The binder, a nanobody, covered a mostly helical surface of a TetR family transcriptional regulator C-terminal domain-containing protein from Bacteroidota. Hydrophobic side chains lay among polar and charged ones across this surface and its adjoining loops.

Target sequence: MNQFKELLERSEQPIELIKNFFLGIADEGEKSHKKGCIVANTIVEMTFVDEDLEKEAAQILKDTEALYTNTIISEQRKGNLQSAISADVLGKHLITLWCGINSSRRIYPDRNILHQQIELQLQILQ

Starting nanobody sequence: QVQLQESGGGLVQPGGSLRLSCAASGRILKYAFNSWFRQAPGKEREFVATAVSSSDITFYADSVQGRFTVSRDNAKNTVYLQMNSLKPEDTAVYYCAIGSGFFSVDDYDYWGQGTQVTVSS

Predicted complex (target, then binder):
């Protein structure tokens, strides 16, 4: 988290960095993919089973959402992002996409289809 | 799937320059982060610099900012690290890596074998 926050803060193109991160999910090897899957799956699997683990996973997603939302606010104010959709909605959309892609990749391993799906979903950040 | 091979290391005096190359073969990773890490004797592998395959985005560790330049030749599928104003502290095995773009070793799925850089008088 702190490393990704630092990347976004240091980048002159933080929207492109966010897009590159999501588009890269389709190309991830097993090691990187496991990290994303653990957080997404913990919320699904630990709901009604382990409240403390669910809260920890949810906090990670909320912190990441805030990072996306704040980045989008800044870029909208600079005119670097043309979308009229609020930063709050866009931030939540990116969290939903992240959770969905990491889960669906386990079911649909065709990397070309996954890459196209991610491209489609990211059009909202025009 | 992806194989990486570093080259260009060697012995150089302080203040000197070296250019490292990392040739990638196998599957082309369009949106990958192409990074250099280094490992000095007895230390953990640490981030040096990265170039994003799909854009002009680059990042540098504070210790090398202004002295090192990372670049990519997409036609050759090769990443370069130009190292100027070298210091004894830069002595390490330099590894190239391709992965998800964070500064951590754990974010990288593909690694080269390493090339030794030694800076000494």
């Amino acid at each position: 988290m702190n490393q990704f926050k630092e990347l976004l803060e240091r980048s002159e193109q933080p929207i492109e960095l966010i897009k590159n991160f999501f588009l890269g999910i389709a190309d991830e090897g097993e090691k990187s993919h496991k990290k994303g899957c653990i957080v997404a799956n913990t919320i699904v699997e630990m709901t009604f089973v382990d409240e403390d683990l669910e809260k920890e996973a949810a906090q990670i997603l909320k912190d990441t959402e805030a990072l996306y939302t704040n980045t989008i606010i800044s870029e909208q104010r600079k005119g670097n992002l043309q979308s009229a959709i609020s930063a709050d909605v866009l931030g939540k959309h990116l969290i939903t996409l992240w959770c969905g892609i990491n889960s669906s990749r386990r079911i649909y391993p065709d990397r070309n289809i996954l890459h196209q799906q991610i491209e489609l979903q990211l059009q909202i950040l025009q | 799937q992806v194989q990486l091979q570093e080259s260009g290391g060697g012995l150089v005096q302080p203040g000197g320059s070296l250019r490292l190359s990392c040739a990638a073969s196998g599957r082309i990773l369009k949106y990958a982060f192409n990074s250099w890490f280094r490992q000095a004797p007895g230390k953990e592998r640490e981030f040096v610099a990265t170039a994003v395959s799909s854009s002009d985005i680059t990042f540098y560790a504070d210790s090398v900012q202004g002295r090192f330049t990372v670049s990519r030749d997409n036609a050759k599928n090769t990443v370069y690290l130009q190292m100027n104003s070298l210091k004894p502290e830069d002595t390490a095995v330099y590894y190239c890596a391709i992965g998800s773009g964070f500064f951590s070793v754990d974010d990288y799925d593909y690694w080269g074998q390493g090339t030794q850089v030694t800076v000494s008088s």

All structures and effects on binding were computed with a model, not measured. Residues are numbered sequentially along each chain, not by an antibody scheme. Every change was made in the binder, and each step was compared with the baseline, the best design up to that point.

## Step 1: S100N

S100N in CDR3 was predicted to stabilize the complex and became the baseline. Serine had only grazed target F21, E28 and S32. Asparagine packed against F21, G24 and E28 and hydrogen-bonded to E28 and the F21 backbone. Its longer amide probably bridged a gap that serine could not, outweighing hydrogen bonds lost by binder D107 and D109.

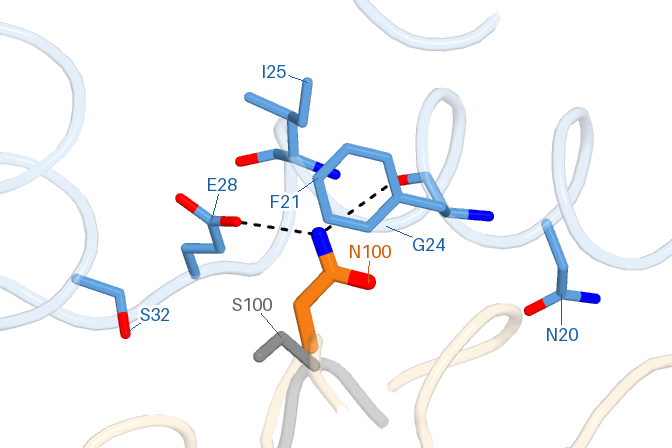
S100N beside target F21, G24 and E28, with the old side chain gray, the new one orange and target residues blue. These views use one predicted model apiece and draw its polar contacts as dashes; the text goes by what most predictions agree on, which may be fewer bonds.

## Step 2: F102V and F103T

Together, F102V and F103T in CDR3 had no clear predicted effect, and the baseline stood. Valine kept the packing against target F4 and L7 but lost F21. Threonine gave up E6 and L7 and scarcely reached Q3, while binder Y31 lost its hydrogen bond to target E119. The two aromatic rings appeared dispensable despite their contacts.

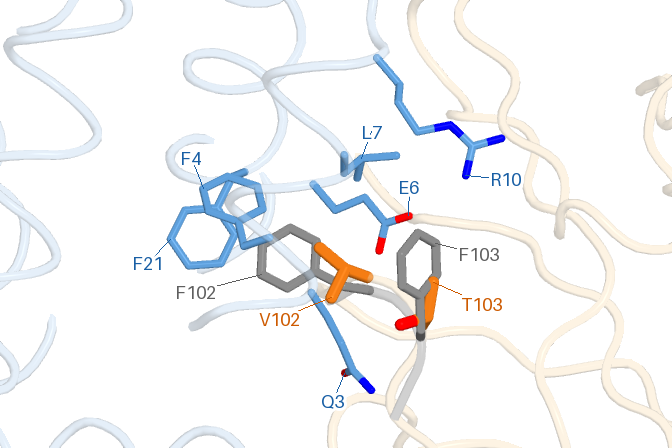
F102V and F103T near target Q3, F4, E6, L7 and F21.

## Step 3: F33W and D106M

F33W in CDR1 with D106M in CDR3 was expected to hurt and was dropped. Tryptophan retained contact with target L17, added L7 and hydrogen-bonded to N20. Methionine found no steady partner where aspartate had brushed target K31, S32 and K35. Other contacts shifted both ways. The larger ring or the loss of charge near the lysines might have been responsible.

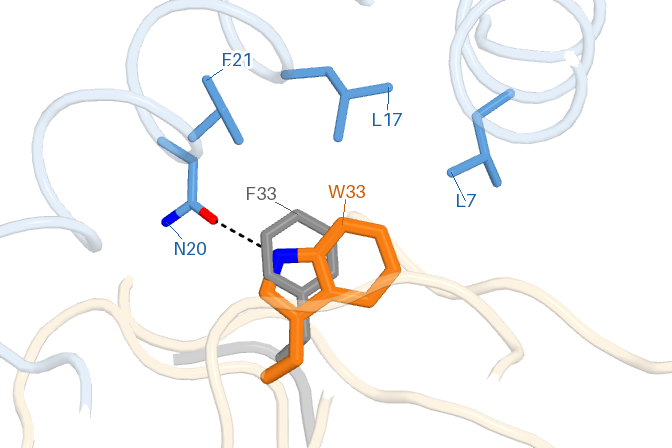
F33W near target L7, L17, N20 and F21.

## Step 4: F59I and D106Y

The predicted effect of F59I in CDR2 with D106Y was negative, so neither was kept. Phenylalanine had spanned target L7, R10, S11 and L17, whereas isoleucine reached only L7. Tyrosine, like aspartate, made only marginal contact with target K31, S32 and K35. Reduced packing at 59 was a plausible cause, although the lost charge at 106 could also have mattered.

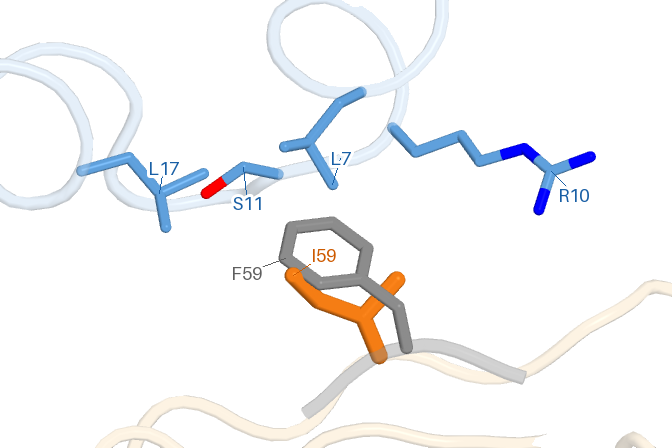
F59I near target L7, R10, S11 and L17.

## Step 5: L29K

L29K in CDR1 was predicted to destabilize the complex greatly and was rejected. Leucine had packed against target D27, and although lysine might have paired with that acid, the variant could not be placed reliably. A hydrophobic side chain here may have helped to seat the loop.

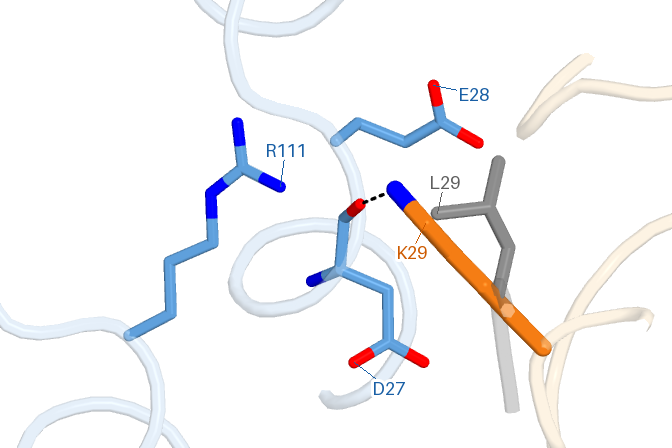
L29K near target D27, E28 and R111.

## Step 6: Y31S and N100Y

Combining Y31S in CDR1 with N100Y was far inferior by the score, leaving the baseline in place. Y31 had packed against target L23 and H115 and hydrogen-bonded to E119, while N100 had bonded to F21 and E28. No dependable binding mode emerged. Removing a ring at one site or crowding one into the other could each have been costly.

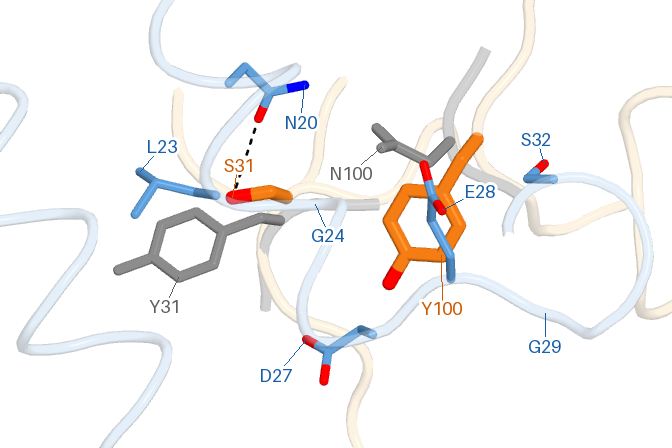
N100Y and Y31S near target L23, G24, D27 and E28.

## Step 7: R27D

R27D in CDR1 was expected to hurt severely and was discarded. Arginine had hydrogen-bonded to the backbone of target D27 and packed against target R111 despite their like charges. The variant's placement was uncertain. Aspartate may have been too short to reach R111, or may have been repelled by the target's D27.

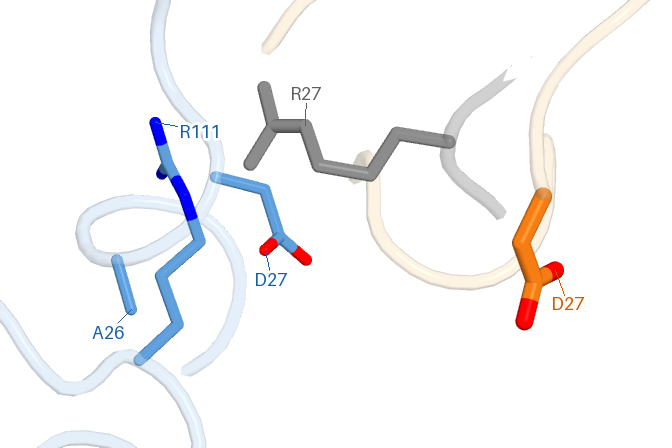
R27D, laid onto the earlier design's pose, near target A26, D27 and R111.

## Step 8: S54F and F59M

S54F and F59M, both in CDR2, had a strongly negative predicted effect and were not retained. They removed a hydroxyl bonded to target N20 and the ring covering target L7, R10, S11 and L17. With no trustworthy model of the new complex, their contributions could not be separated.

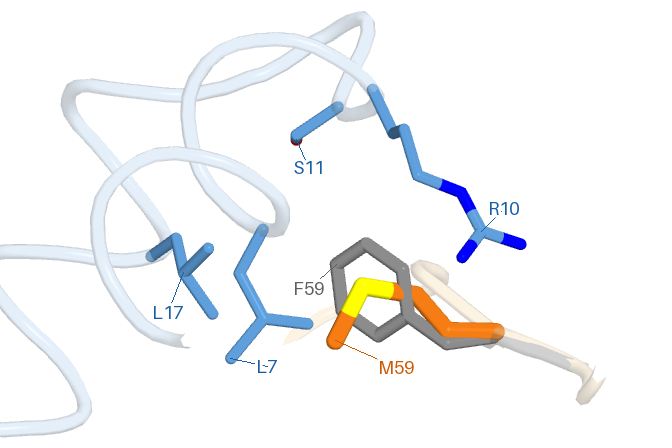
F59M, laid onto the earlier design's pose, near target L7, R10, S11 and L17.

## Step 9: L29D and D107L

L29D with D107L in CDR3 ranked far below the baseline and was set aside. L29 had rested against target D27, whereas D107 had only skirted target Q3, S32 and K35. The new arrangement was unresolved. The result echoed L29K, consistent with a charge of either sign being unwelcome at 29, though D107L may have contributed.

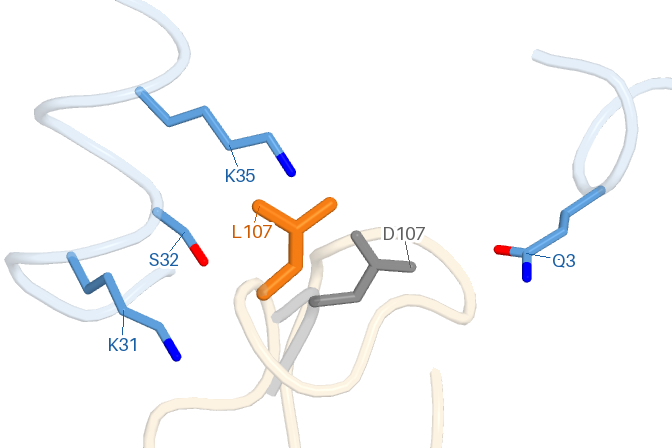
D107L, laid onto the earlier design's pose, near target Q3, K31, S32 and K35.

## Step 10: I57Y

I57Y in CDR2 was inferior by the score, and isoleucine stayed. Tyrosine kept target L17 but exchanged Q13 and E16 for L7 and S11. Binder framework residue Y60 also lost its backbone hydrogen bond to target R10. The larger ring apparently settled in a different spot and disturbed the neighboring strand.

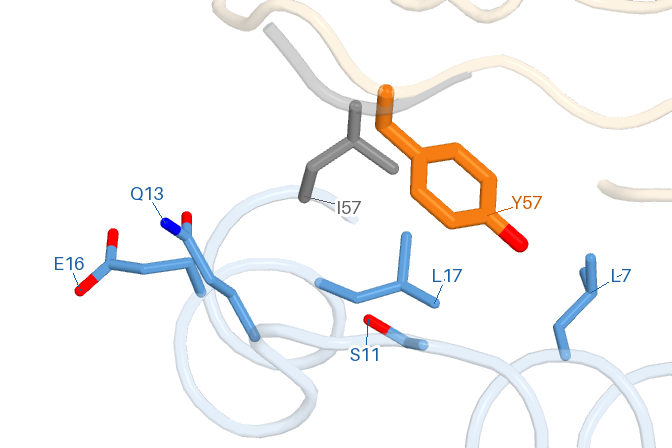
I57Y near target L7, S11, Q13, E16 and L17.

## Step 11: Y31R and I57M

The pair Y31R and I57M was predicted to destabilize the complex and was not adopted. Arginine kept target L23, formed a salt bridge with E119 and made a backbone hydrogen bond to N20, but lost H115. Methionine retained L17 without Q13 or E16. The new polar contacts seemingly failed to repay the packing lost at the two sites.

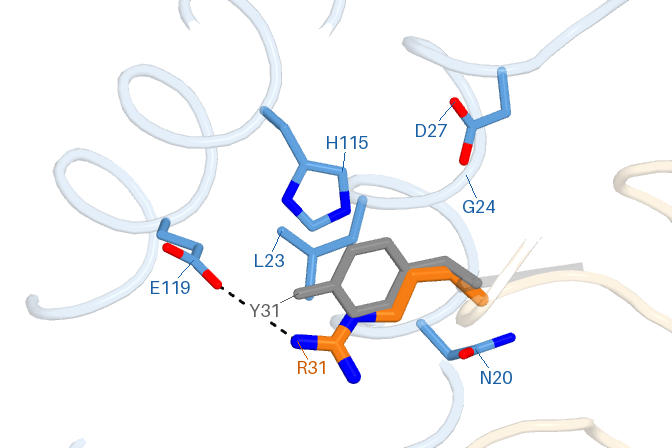
Y31R near target N20, L23, H115 and E119.

## Step 12: F102G and Y110W

F102G with Y110W, both in CDR3, was expected to help, and the pair entered the baseline. Glycine surrendered packing against target F4, L7 and F21, leaving slight contact with L7. Tryptophan packed against target G29, which tyrosine had only grazed. The broader ring may have covered that exposed backbone better, or glycine may have relaxed the loop; neither was tested alone.

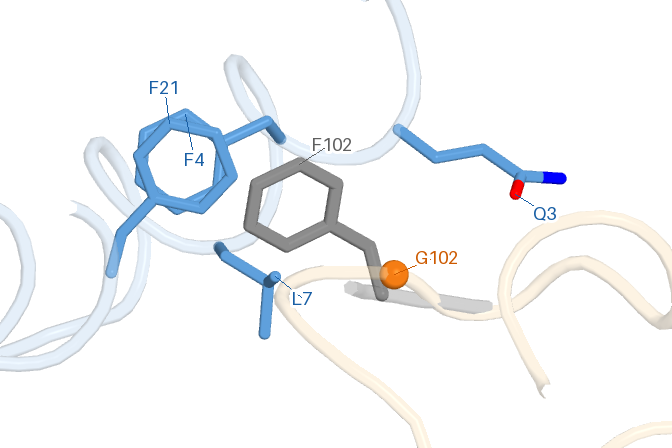
F102G near target Q3, F4, L7 and F21.

## Step 13: S54K and F103L

For S54K with F103L the predicted effect was positive, and both were carried forward. Lysine lost serine's hydrogen bond to target N20 and lay loosely near E16 and N20. Leucine kept target L7 but lost E6 and a backbone hydrogen bond to Q3. These local losses did not explain the gain. It may have arisen elsewhere, as binder K30 now bonded to target N112 and packed against H115, and binder W110 reached target E28.

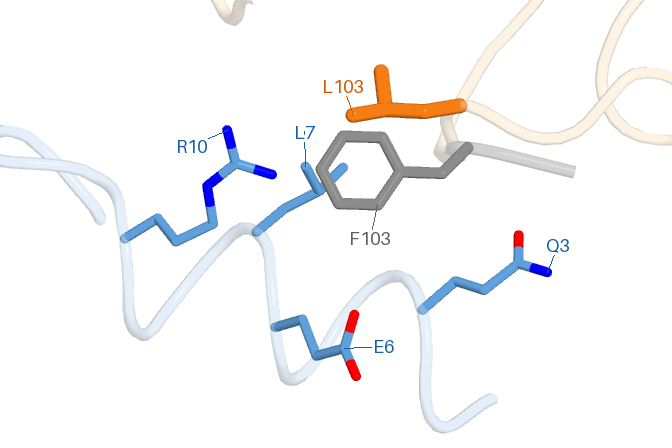
F103L near target Q3, E6, L7 and R10.

## Step 14: R27Q and S104E

R27Q with S104E in CDR3 was about level by the score, so the baseline remained. Glutamine preserved packing against target R111 without the like charge. Glutamate replaced a hydrogen bond to target Q3 with packing. Binder D106 gained a salt bridge to target K31, while binder K30 lost its bond to N112 and F59 its contact with S11. A positive charge at 27 thus seemed unnecessary.

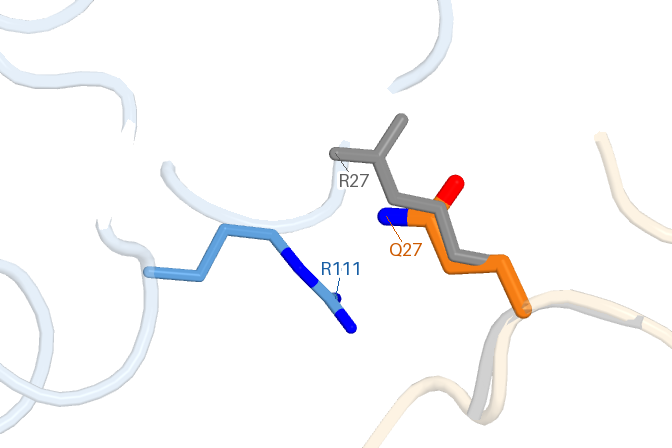
R27Q beside target R111.

## Step 15: S53K and S104G

S53K in CDR2 with S104G was expected to hurt and was left out. Position 53 made little contact with target N20 as either residue. Glycine lost the hydrogen bond to target Q3, and binder K30 lost its bond to target N112. Those losses may have accounted for the decline, since lysine added no contact.

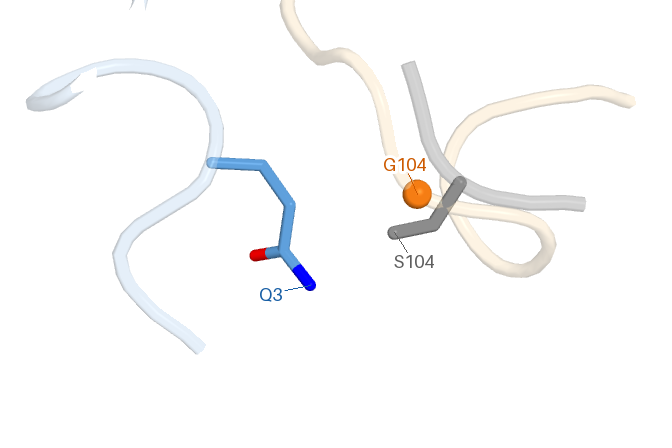
S104G beside target Q3.

## Step 16: Y31D and S55I

Y31D with S55I in CDR2 had a negative predicted effect, and the baseline was kept. Aspartate retained target L23 and hydrogen-bonded to H115 and N20, but lost E119 and placed its charge near target D27. Isoleucine added target N20 to serine's contact with E16. Although binder R27 gained a salt bridge to D27, binder K30 lost its contacts with D27, N112 and H115. Charge repulsion may have displaced this part of CDR1.

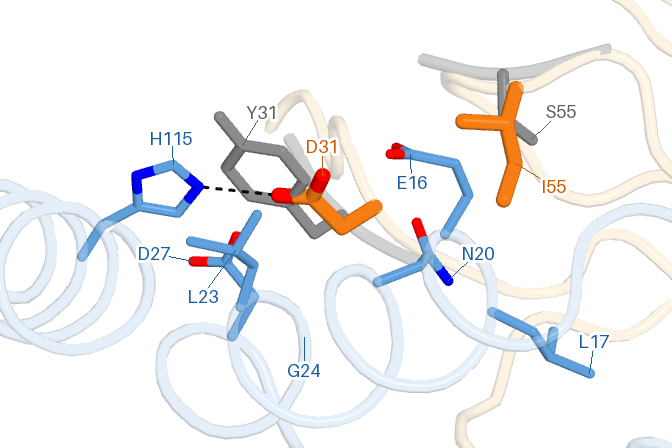
Y31D and S55I near target E16, N20, L23, D27 and H115.

## Step 17: S104E

S104E alone was predicted to be roughly neutral and was not carried forward. Packing again replaced the hydrogen bond to target Q3, and binder D106 gained a salt bridge and a backbone hydrogen bond to target K31. These exchanges may have balanced. The result also suggested that R27Q had contributed little in step 14.

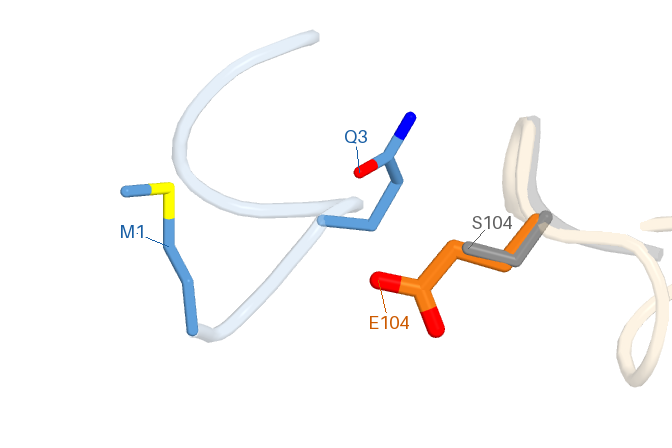
S104E near target M1 and Q3.

## Overall design and target preferences

The best design came from step 13 and carried S54K, S100N, F102G, F103L and Y110W. It was predicted to bind far better than the starting nanobody, with moderate confidence in the modelled interface.

Final sequence: QVQLQESGGGLVQPGGSLRLSCAASGRILKYAFNSWFRQAPGKEREFVATAVSKSDITFYADSVQGRFTVSRDNAKNTVYLQMNSLKPEDTAVYYCAIGNGGLSVDDYDWWGQGTQVTVSS

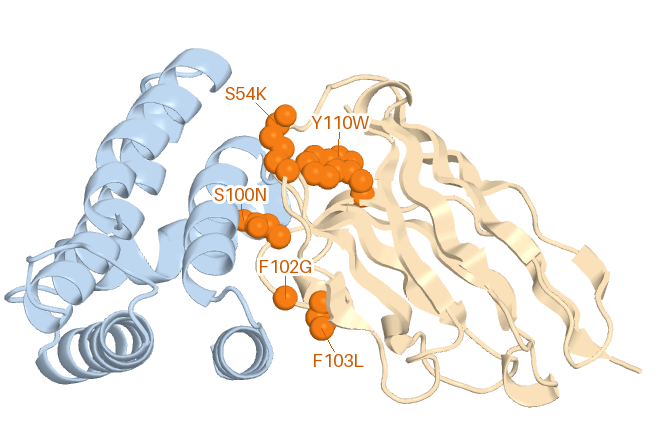
The final complex, with the target pale blue, the binder pale orange and side chains that differ from the start shown as orange spheres.

The predictions favored a compact amide at binder position 100, bonding to target E28 and the F21 backbone; this was the only gain traced to a single change. They also favored hydrophobic L29 against target D27 and branched I57 against Q13, E16 and L17. Paired changes gave weaker support for keeping F33 and F59 over target L7 and L17, and Y31 across L23, H115 and E119. Position 27 accepted a long polar side chain, arginine or glutamine, against target R111.

In CDR3, the predictions preferred glycine at 102 together with tryptophan at 110 over target G29, and leucine at 103 together with lysine at 54 in CDR2. Position 104 tolerated serine or glutamate. They argued against charge at 29, aspartate at 27 and tyrosine at 57, and less directly against replacing Y31, F59 or D106.